The target is the ribosomal silencing factor RsfS, from Bacteria candidate phyla.

Target sequence: MTTTRKTPPEGEELARLIALCLDEGKAEEVVALDLRGIAAMSDYFVIASGVTENHVRALCERIERDLAPRGAKPLHREGLETWNWVLLDYFDVVVHIFRRPVRRYYDLERLWGDAPALELGL

Starting nanobody, numbered sequentially along the chain: QVQLQESGGGLVQAGGSLRLSCAASGSISSNDPMGWYRQAPGKQREFVAISLFSLPFYAGSVKGRFTISRDNAKNTVYLQMNSLEPEDTAVYYCNVRRGGTQYWGQGTQVTVSA

Co-folded model of the target and the binder:
């Protein structure tokens, strides 16, 4: 038996894995913000858009499916009643998945406008 | 348009408690982030706490001492401040983010004496 994957991903690694999952699921405008230098909440936000409610749902399911075998599961989920704005709380990474018009409406990126964005290469 | 009215500030001795309230006038959704910032004399405005959905987030300097809560039926956010220290002295501002716009209250003064 191999012992690989005994340590769940966290921090920047987790943020990048989530971003990759979102990109593979064809999420739009995937952004990861590094909050470590400017806020005392989570270390990273990962923000993305889905085209439809069903797409937002599929993106969330993809993240959870891909990360669970690696030992990473969300502590909290919000927004699953409408799929307009979903929050997945992975402790040091918080994922926000919006339907496109809802993201523009709330404009969360501007709340932490001083935060550097990770270079994701997507 | 949203207008915010803070209340509950005052003078308190170190170790004491205060509860701030912020009532919003106008239509806001339970999904519109609401929070608290503060500004001490000669310093920049700094983040204190925010409610994203039902999840509270806090600045490290106040975590464990302050609690944010929200009453969506009254469009009101609260900040319970315990174990106050002189370093908590500041004007406390309520904030709501709606439609890409930040709305700010006029602020309420909190003064913590030694």
């Amino acid at each position: 038996m191999t012992t690989t994957r005994k340590t769940p991903p966290e921090g920047e690694e987790l943020a990048r894995l989530i971003a990759l999952c979102l990109d593979e699921g064809k999420a739009e405008e995937v952004v990861a913000l590094d909050l470590r230098g400017i806020a005392a909440m989570s270390d990273y936000f990962v923000i993305a858009s889905g085209v439809t409610e069903n797409h937002v749902r599929a993106l969330c399911e993809r993240i959870e499916r891909d990360l669970a075998p690696r030992g990473a599961k969300p502590l909290h989920r919000e927004g699953l009643e409408t799929w307009n704005w979903v929050l997945l709380d992975y402790f040091d990474v918080v994922v926000h998945i919006f339907r496109r018009p809802v993201r523009r409406y709330y404009d969360l990126e501007r709340l932490w406008g001083d935060a550097p964005a990770l270079e994701l290469g997507l | 348009q949203v207008q915010l009215q803070e209340s509950g500030g005052g003078l308190v001795q170190a170790g004491g408690s205060l509860r701030l309230s912020c009532a919003a006038s106008g239509s806001i959704s339970s999904n519109d982030p609401m929070g608290w910032y503060r500004q001490a004399p000669g310093k920049q405005r700094e983040f204190v706490a925010i409610s994203l959905f039902s999840l509270p987030f806090y600045a490290g300097s106040v975590k464990g001492r302050f609690t944010i809560s929200r009453d969506n039926a009254k469009n009101t956010v609260y900040l319970q401040m315990n174990s106050l220290e002189p370093e908590d002295t500041a004007v406390y501002y309520c904030n709501v983010r709606r439609g890409g716009t930040q709305y700010w209250g006029q602020g309420t003064q909190v003064t913590v004496s030694a």

Every structure and binding outcome here was predicted by computer, and none was measured.

## Step 1: L52W

It would seem that L52W lowered predicted affinity. Leu52 in CDR2 had only grazed the target's Phe45, Leu87 and His96, and the mutant could not be placed reliably. Tryptophan was perhaps too bulky for that spot, and the starting design remained the parent.

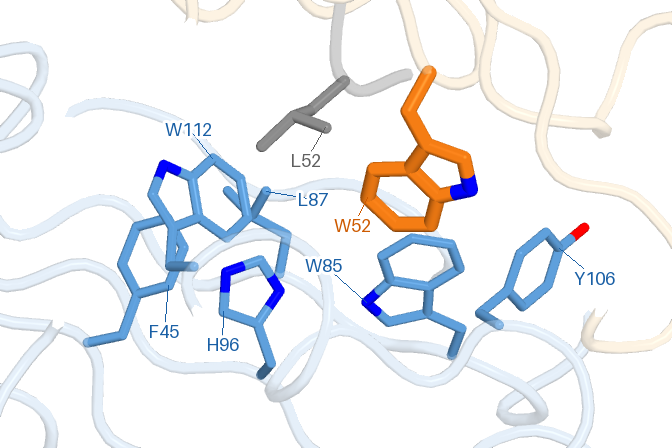
L52W near the target's Phe45, Leu87 and His96, with the old side chain gray, the new one orange and target residues blue. Each close-up shows one of several predicted models, with close polar atoms joined by dashes; the text goes by what most predictions agree on, which may be fewer bonds.

## Step 2: D32W

D32W was likely a wash for predicted binding. Asp32 in CDR1 had rested against the target's Tyr106, which tryptophan merely brushed. Small gains and losses elsewhere may have cancelled out, and the parent stayed.

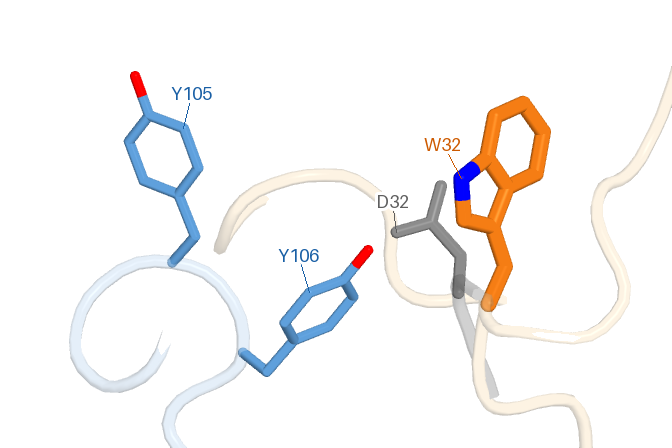
D32W beside the target's Tyr105 and Tyr106.

## Step 3: F53A

For the F53A variant, predicted binding strength shrank. Phe53 in CDR2 had covered Glu78, Trp85 and Leu87 on the target's strands. The alanine variant had no trustworthy pose, plausibly because a methyl group left too much of that greasy surface bare.

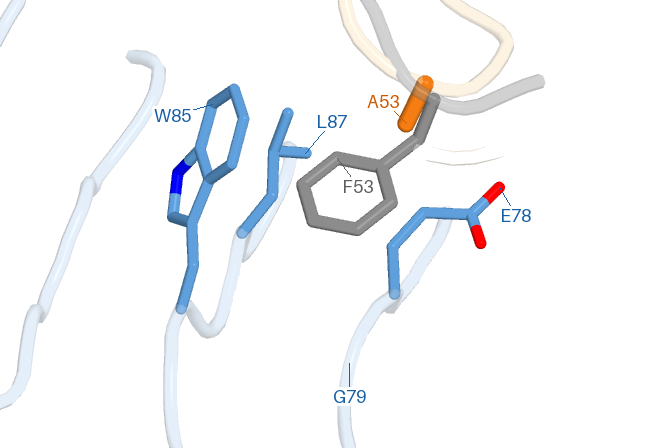
F53A with the target's Glu78, Trp85 and Leu87.

## Step 4: L55D+R98V

L55D+R98V was likely detrimental to modelled binding, relative to the parent. Leu55 in CDR2 had leaned on the target's His76 and Leu87, while Arg98 in CDR3 hydrogen-bonded to its Tyr105. The mutant's placement was uncertain. A carboxylate near the target's Glu78 and Asp89 could have hurt, as could losing the arginine's bond.

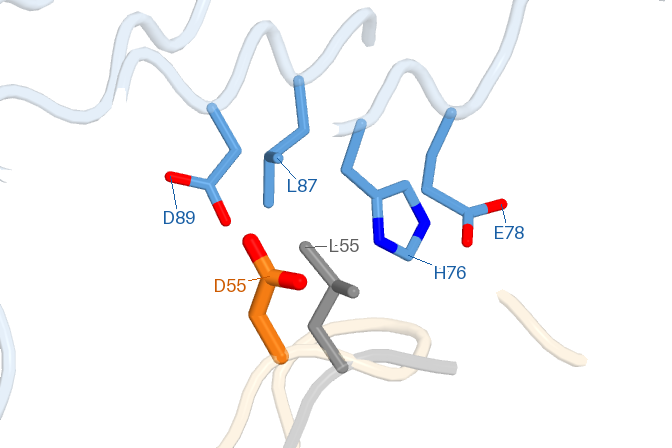
L55D among the target's His76, Glu78, Leu87 and Asp89.

## Step 5: P33G+L52S

P33G+L52S appeared to leave predicted affinity lower. Pro33 in CDR1 had touched the target's Trp85 and Tyr106, and Leu52 had lain loosely by its strands. No dependable complex emerged. Both mutations removed nonpolar surface, and glycine may have loosened the loop, but their effects could not be separated.

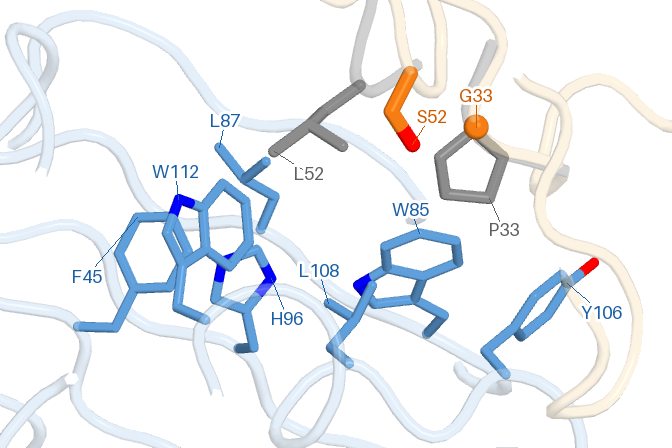
P33G+L52S, laid onto the parent's pose, near the target's Phe45, Trp85, Leu87 and Tyr106.

## Step 6: F57P

F57P was likely a setback for predicted binding. Phe57 in CDR2 had sat against the target's hydrophobic Met41 and Val94, and the mutant found no convincing pose. Proline removed the aromatic ring and may also have distorted the backbone.

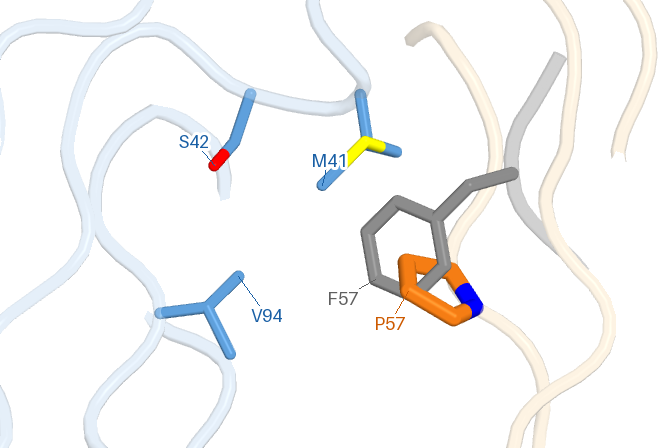
F57P beside the target's Met41 and Val94.

## Step 7: R97Y

For the R97Y variant, computed binding strength grew, and it became the parent. Arg97 in CDR3 had formed a salt bridge with the target's Asp107, but also lay close to its positively charged Arg110. Tyrosine kept a hydrogen bond to the Asp107 backbone and settled against the target's Tyr106, Asp107 and Leu111. A neutral ring, free of that repulsion, was apparently worth more than the salt bridge.

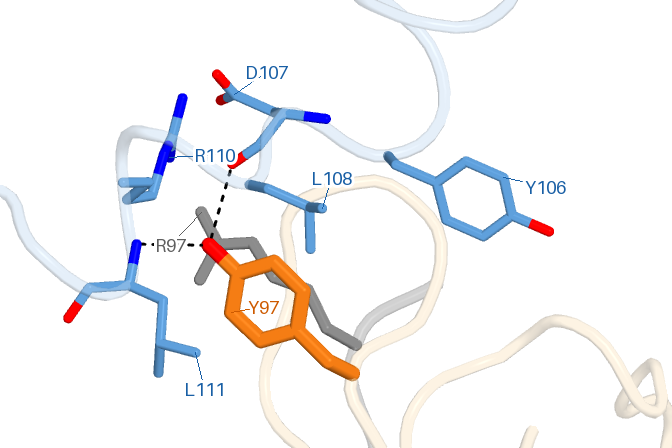
R97Y among the target's Tyr106, Asp107, Arg110 and Leu111.

## Step 8: D32I+G99L

Relative to the new parent, D32I+G99L was predicted to harm binding. Asp32 now had a hydrogen bond to the target's Tyr106, which isoleucine replaced with nonpolar contact. Leucine at CDR3 position 99 pressed on the target's Tyr105, which glycine had only skimmed, while the binder's Pro33 lost the target's Trp85. Neither mutation could be blamed alone.

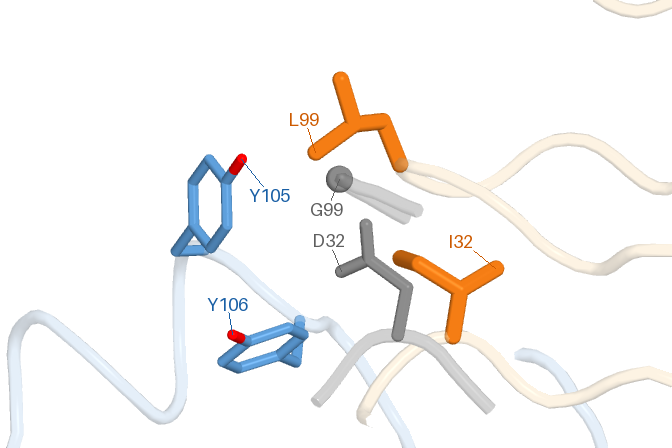
D32I+G99L with the target's Tyr105 and Tyr106.

## Step 9: A59L

It would seem that A59L left predicted affinity where it was. Ala59 in CDR2 had scarcely reached the target's Ala40, and leucine found no lasting partner. This position looked peripheral, and the mutation was not kept.

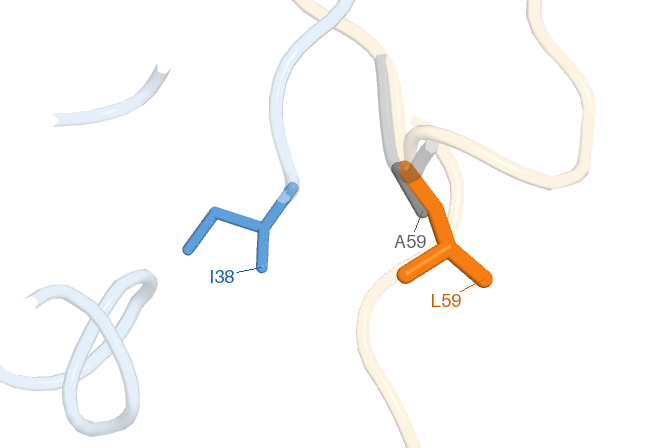
A59L near the target's Ile38, with the old binder laid onto the new pose.

## Step 10: G100N

G100N was likely a wash in the prediction, so the parent stood. Gly100 in CDR3 had made a backbone-to-backbone hydrogen bond with the target's Tyr105. Asparagine preserved it and added contact with the target's Asp107, to no evident benefit.

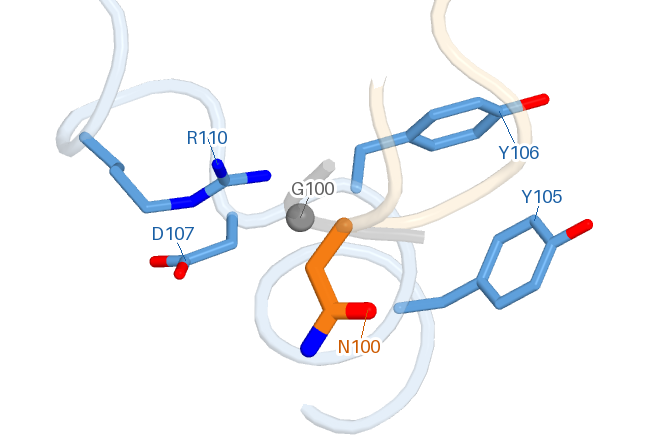
G100N near the target's Tyr105 and Asp107.

## Step 11: N31L

For the N31L variant, predicted binding strength held steady. Asparagine and leucine alike only skirted the target's Trp85 and Tyr106 from CDR1. The binder's Pro33 slipped off Trp85 without apparent cost, and the parent was unchanged.

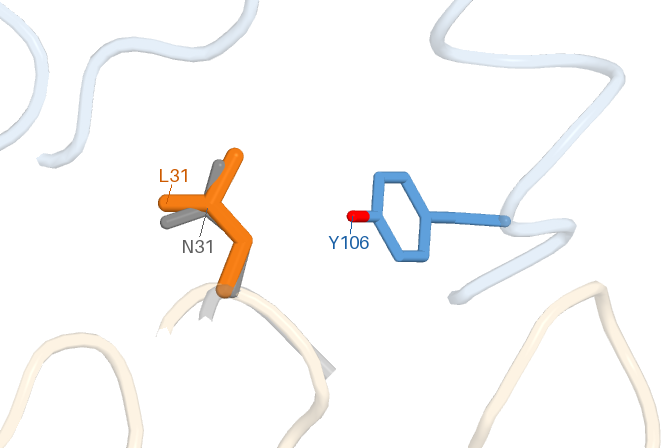
N31L beside the target's Tyr106.

## Step 12: I28V+F53L

I28V+F53L was likely beneficial for modelled binding, and both mutations were carried forward. Position 28 in CDR1 had no stable target contact before or after. Leu53 retained the target's Glu78 and Trp85 but gave up its Gly79 and Leu87, and the binder's Ser54 lost its hydrogen bond to Glu78. These thinner contacts did not explain the gain, and neither mutation was tested alone.

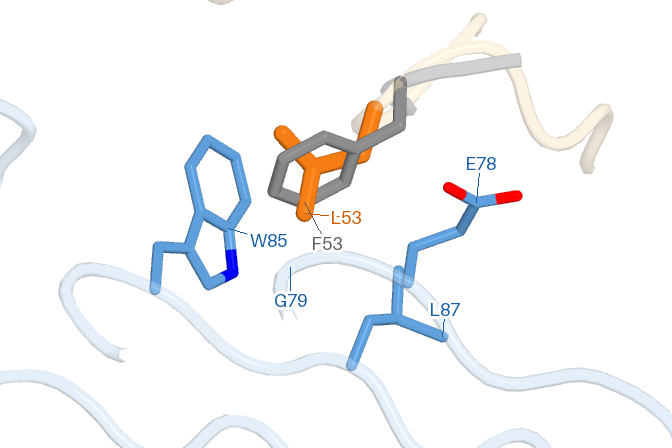
F53L with the target's Glu78, Gly79, Trp85 and Leu87.

## Step 13: G100L

G100L seemed to leave predicted affinity lower. Gly100 had hovered over the target's Tyr105 to Asp107 and Arg110. Leucine met Asp107, but the binder's Tyr97 lost its bond to that residue's backbone, and its Gln102 lost the target's Leu111. Since asparagine had been tolerated, a greasy side chain may have suited this charged spot poorly.

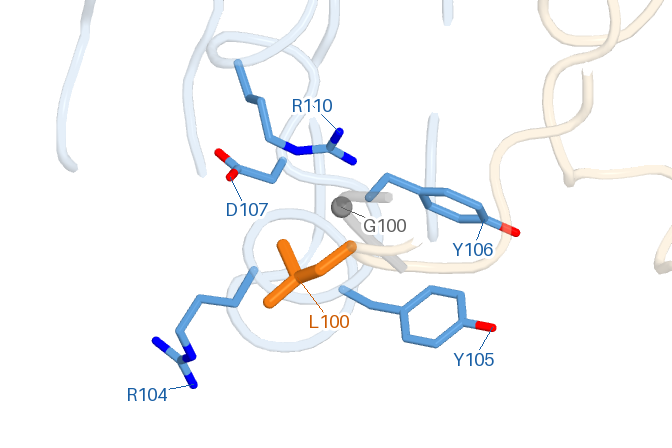
G100L near the target's Tyr105, Asp107 and Arg110.

## Step 14: S29W

S29W was likely neither help nor hindrance to predicted binding, and was dropped. Ser29 in CDR1 had grazed the target's Tyr106, whereas tryptophan lay against its Tyr105. Hydrogen bonds appeared from the binder's Asp32 and Tyr97 to the target's Tyr105 and Leu111 backbone, respectively, but added contacts did not guarantee a gain.

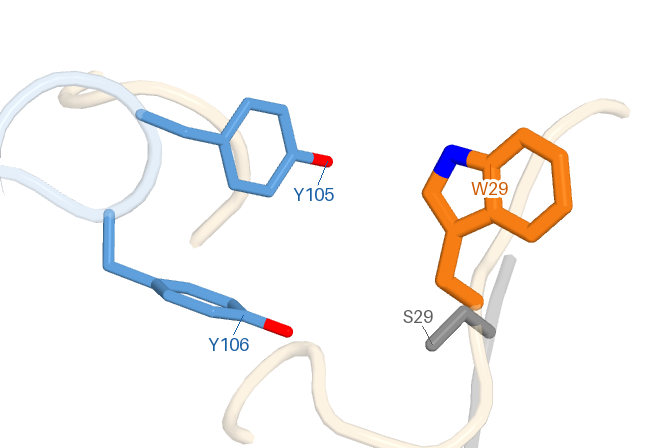
S29W with the target's Tyr105 and Tyr106.

## Step 15: Q102H

For the Q102H variant, predicted binding strength rose, making it the parent. Gln102 in CDR3 had simply rested on the target's Leu111, while histidine also hydrogen-bonded to that residue's backbone. The binder's framework Tyr37 and Phe47 engaged the target's Trp112, and its Asp32 bonded to the target's Tyr105. The compact polar ring may have helped seat the nanobody against the Leu111 loop.

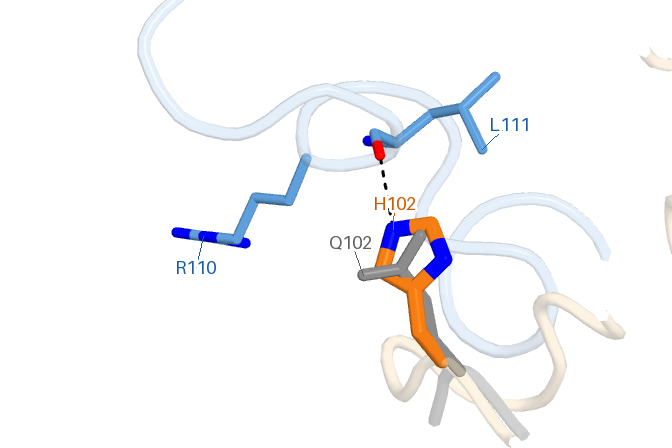
Q102H beside the target's Arg110 and Leu111.

## Step 16: P33V

P33V was likely detrimental to computed binding, relative to the parent. Proline had touched the target's Tyr106, but valine met its Leu111 instead. Contacts shifted widely: the binder's Asp32 lost its hydrogen bond, and its Ile50 left Leu111, despite gains elsewhere. Proline's rigidity may have held CDR1 in a useful shape.

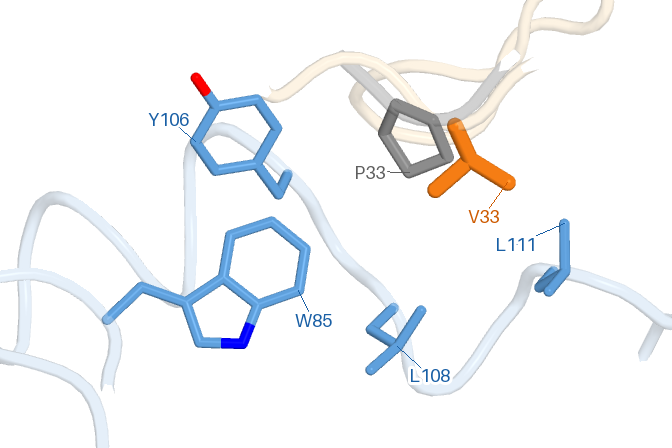
P33V among the target's Trp85, Tyr106 and Leu111.

## Step 17: H102W

It would seem that H102W left predicted affinity far lower. Tryptophan still touched the target's Leu111 but lacked histidine's hydrogen bond to its backbone. The binder's Tyr37 also lost its bond to the target's Trp112, and CDR1 contacts rearranged. Glutamine had lacked that backbone bond too, so the indole's bulk probably added to the damage.

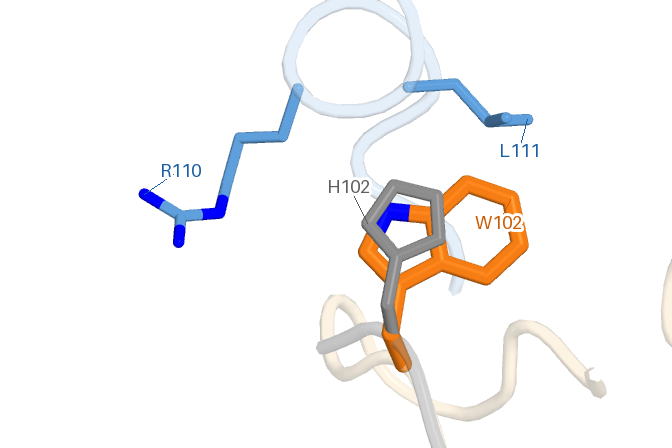
H102W beside the target's Arg110 and Leu111.

## Step 18: L52V

L52V was likely an improvement in predicted binding, and it was kept. Leucine had contacted the target's Phe45, whereas valine met its Trp85. The binder's Leu53, Leu55 and Phe57 gained the target's Leu87, Val94 and Trp112, respectively, although Asp32 and Tyr37 on the binder lost their hydrogen bonds. A shorter hydrophobic side chain may have let CDR2 settle closer, consistent with tryptophan's poor showing here.

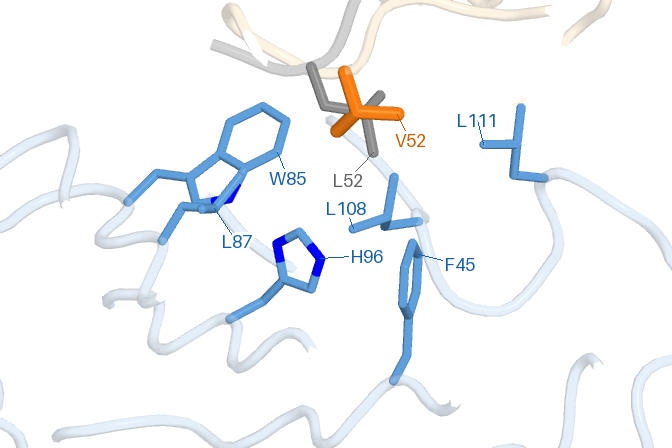
L52V among the target's Phe45, Trp85 and Leu87.

## Step 19: S29I+L53W

For the S29I+L53W variant, predicted binding strength shrank sharply. Ile29, like serine, stayed at the fringe of the target's Tyr106, now also brushing its Tyr105. Trp53 kept leucine's contacts with the target's Glu78, Trp85 and Leu87 and added its Gly79. With further contacts gained elsewhere, the drop had no clear explanation. Crowding at position 53 was possible, but was not tested alone.

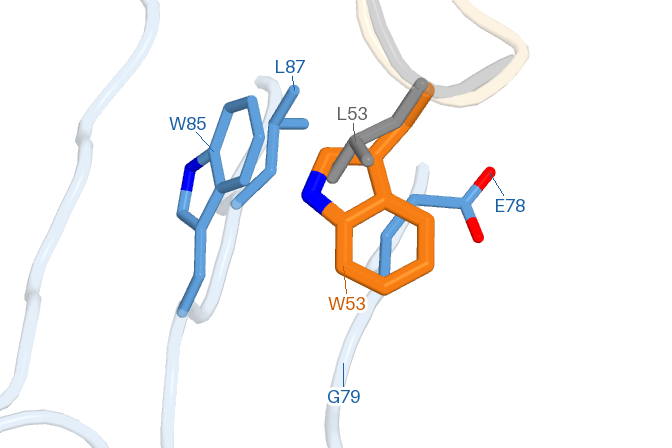
L53W with the target's Glu78, Gly79, Trp85 and Leu87.

## The best design

The best design came from step 18 and carried I28V+L52V+F53L+R97Y+Q102H. It was predicted to bind far better than the start, with a confidently modelled interface.

Final sequence: QVQLQESGGGLVQAGGSLRLSCAASGSVSSNDPMGWYRQAPGKQREFVAISVLSLPFYAGSVKGRFTISRDNAKNTVYLQMNSLEPEDTAVYYCNVYRGGTHYWGQGTQVTVSA

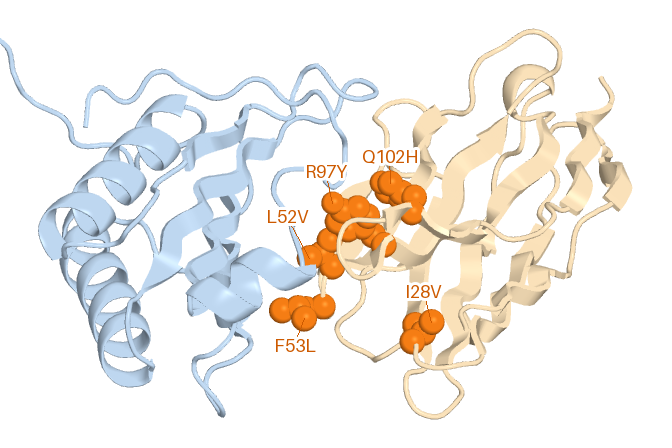
The final complex, with the target pale blue, the binder pale orange and side chains that differ from the start as orange spheres.

## What the predictions favored

On the target's strands, the predictions favored a hydrophobic CDR2 over Phe45, Trp85, Leu87 and Val94. That meant a compact valine at binder position 52, a medium-sized leucine at 53, and the original Leu55 and Phe57, with Ser54 hydrogen-bonding to the target's His76 and Glu78.

Along the target's loop from Asp107 to Trp112, they favored rings able to bond to backbone: the binder's Tyr97 to Asp107, and its His102 to Leu111. The binder's Phe47, Ile50 and Phe57 surrounded the target's Trp112.

They argued against tryptophan at binder positions 52 and 102, alanine at 53, proline at 57, leucine at 100, arginine at 97 and replacing Pro33. Aspartate at 55 and tryptophan at 53 were suspect, though seen only in paired mutations. Larger hydrophobic side chains at 29, 31, 32 and 59 brought no predicted gain.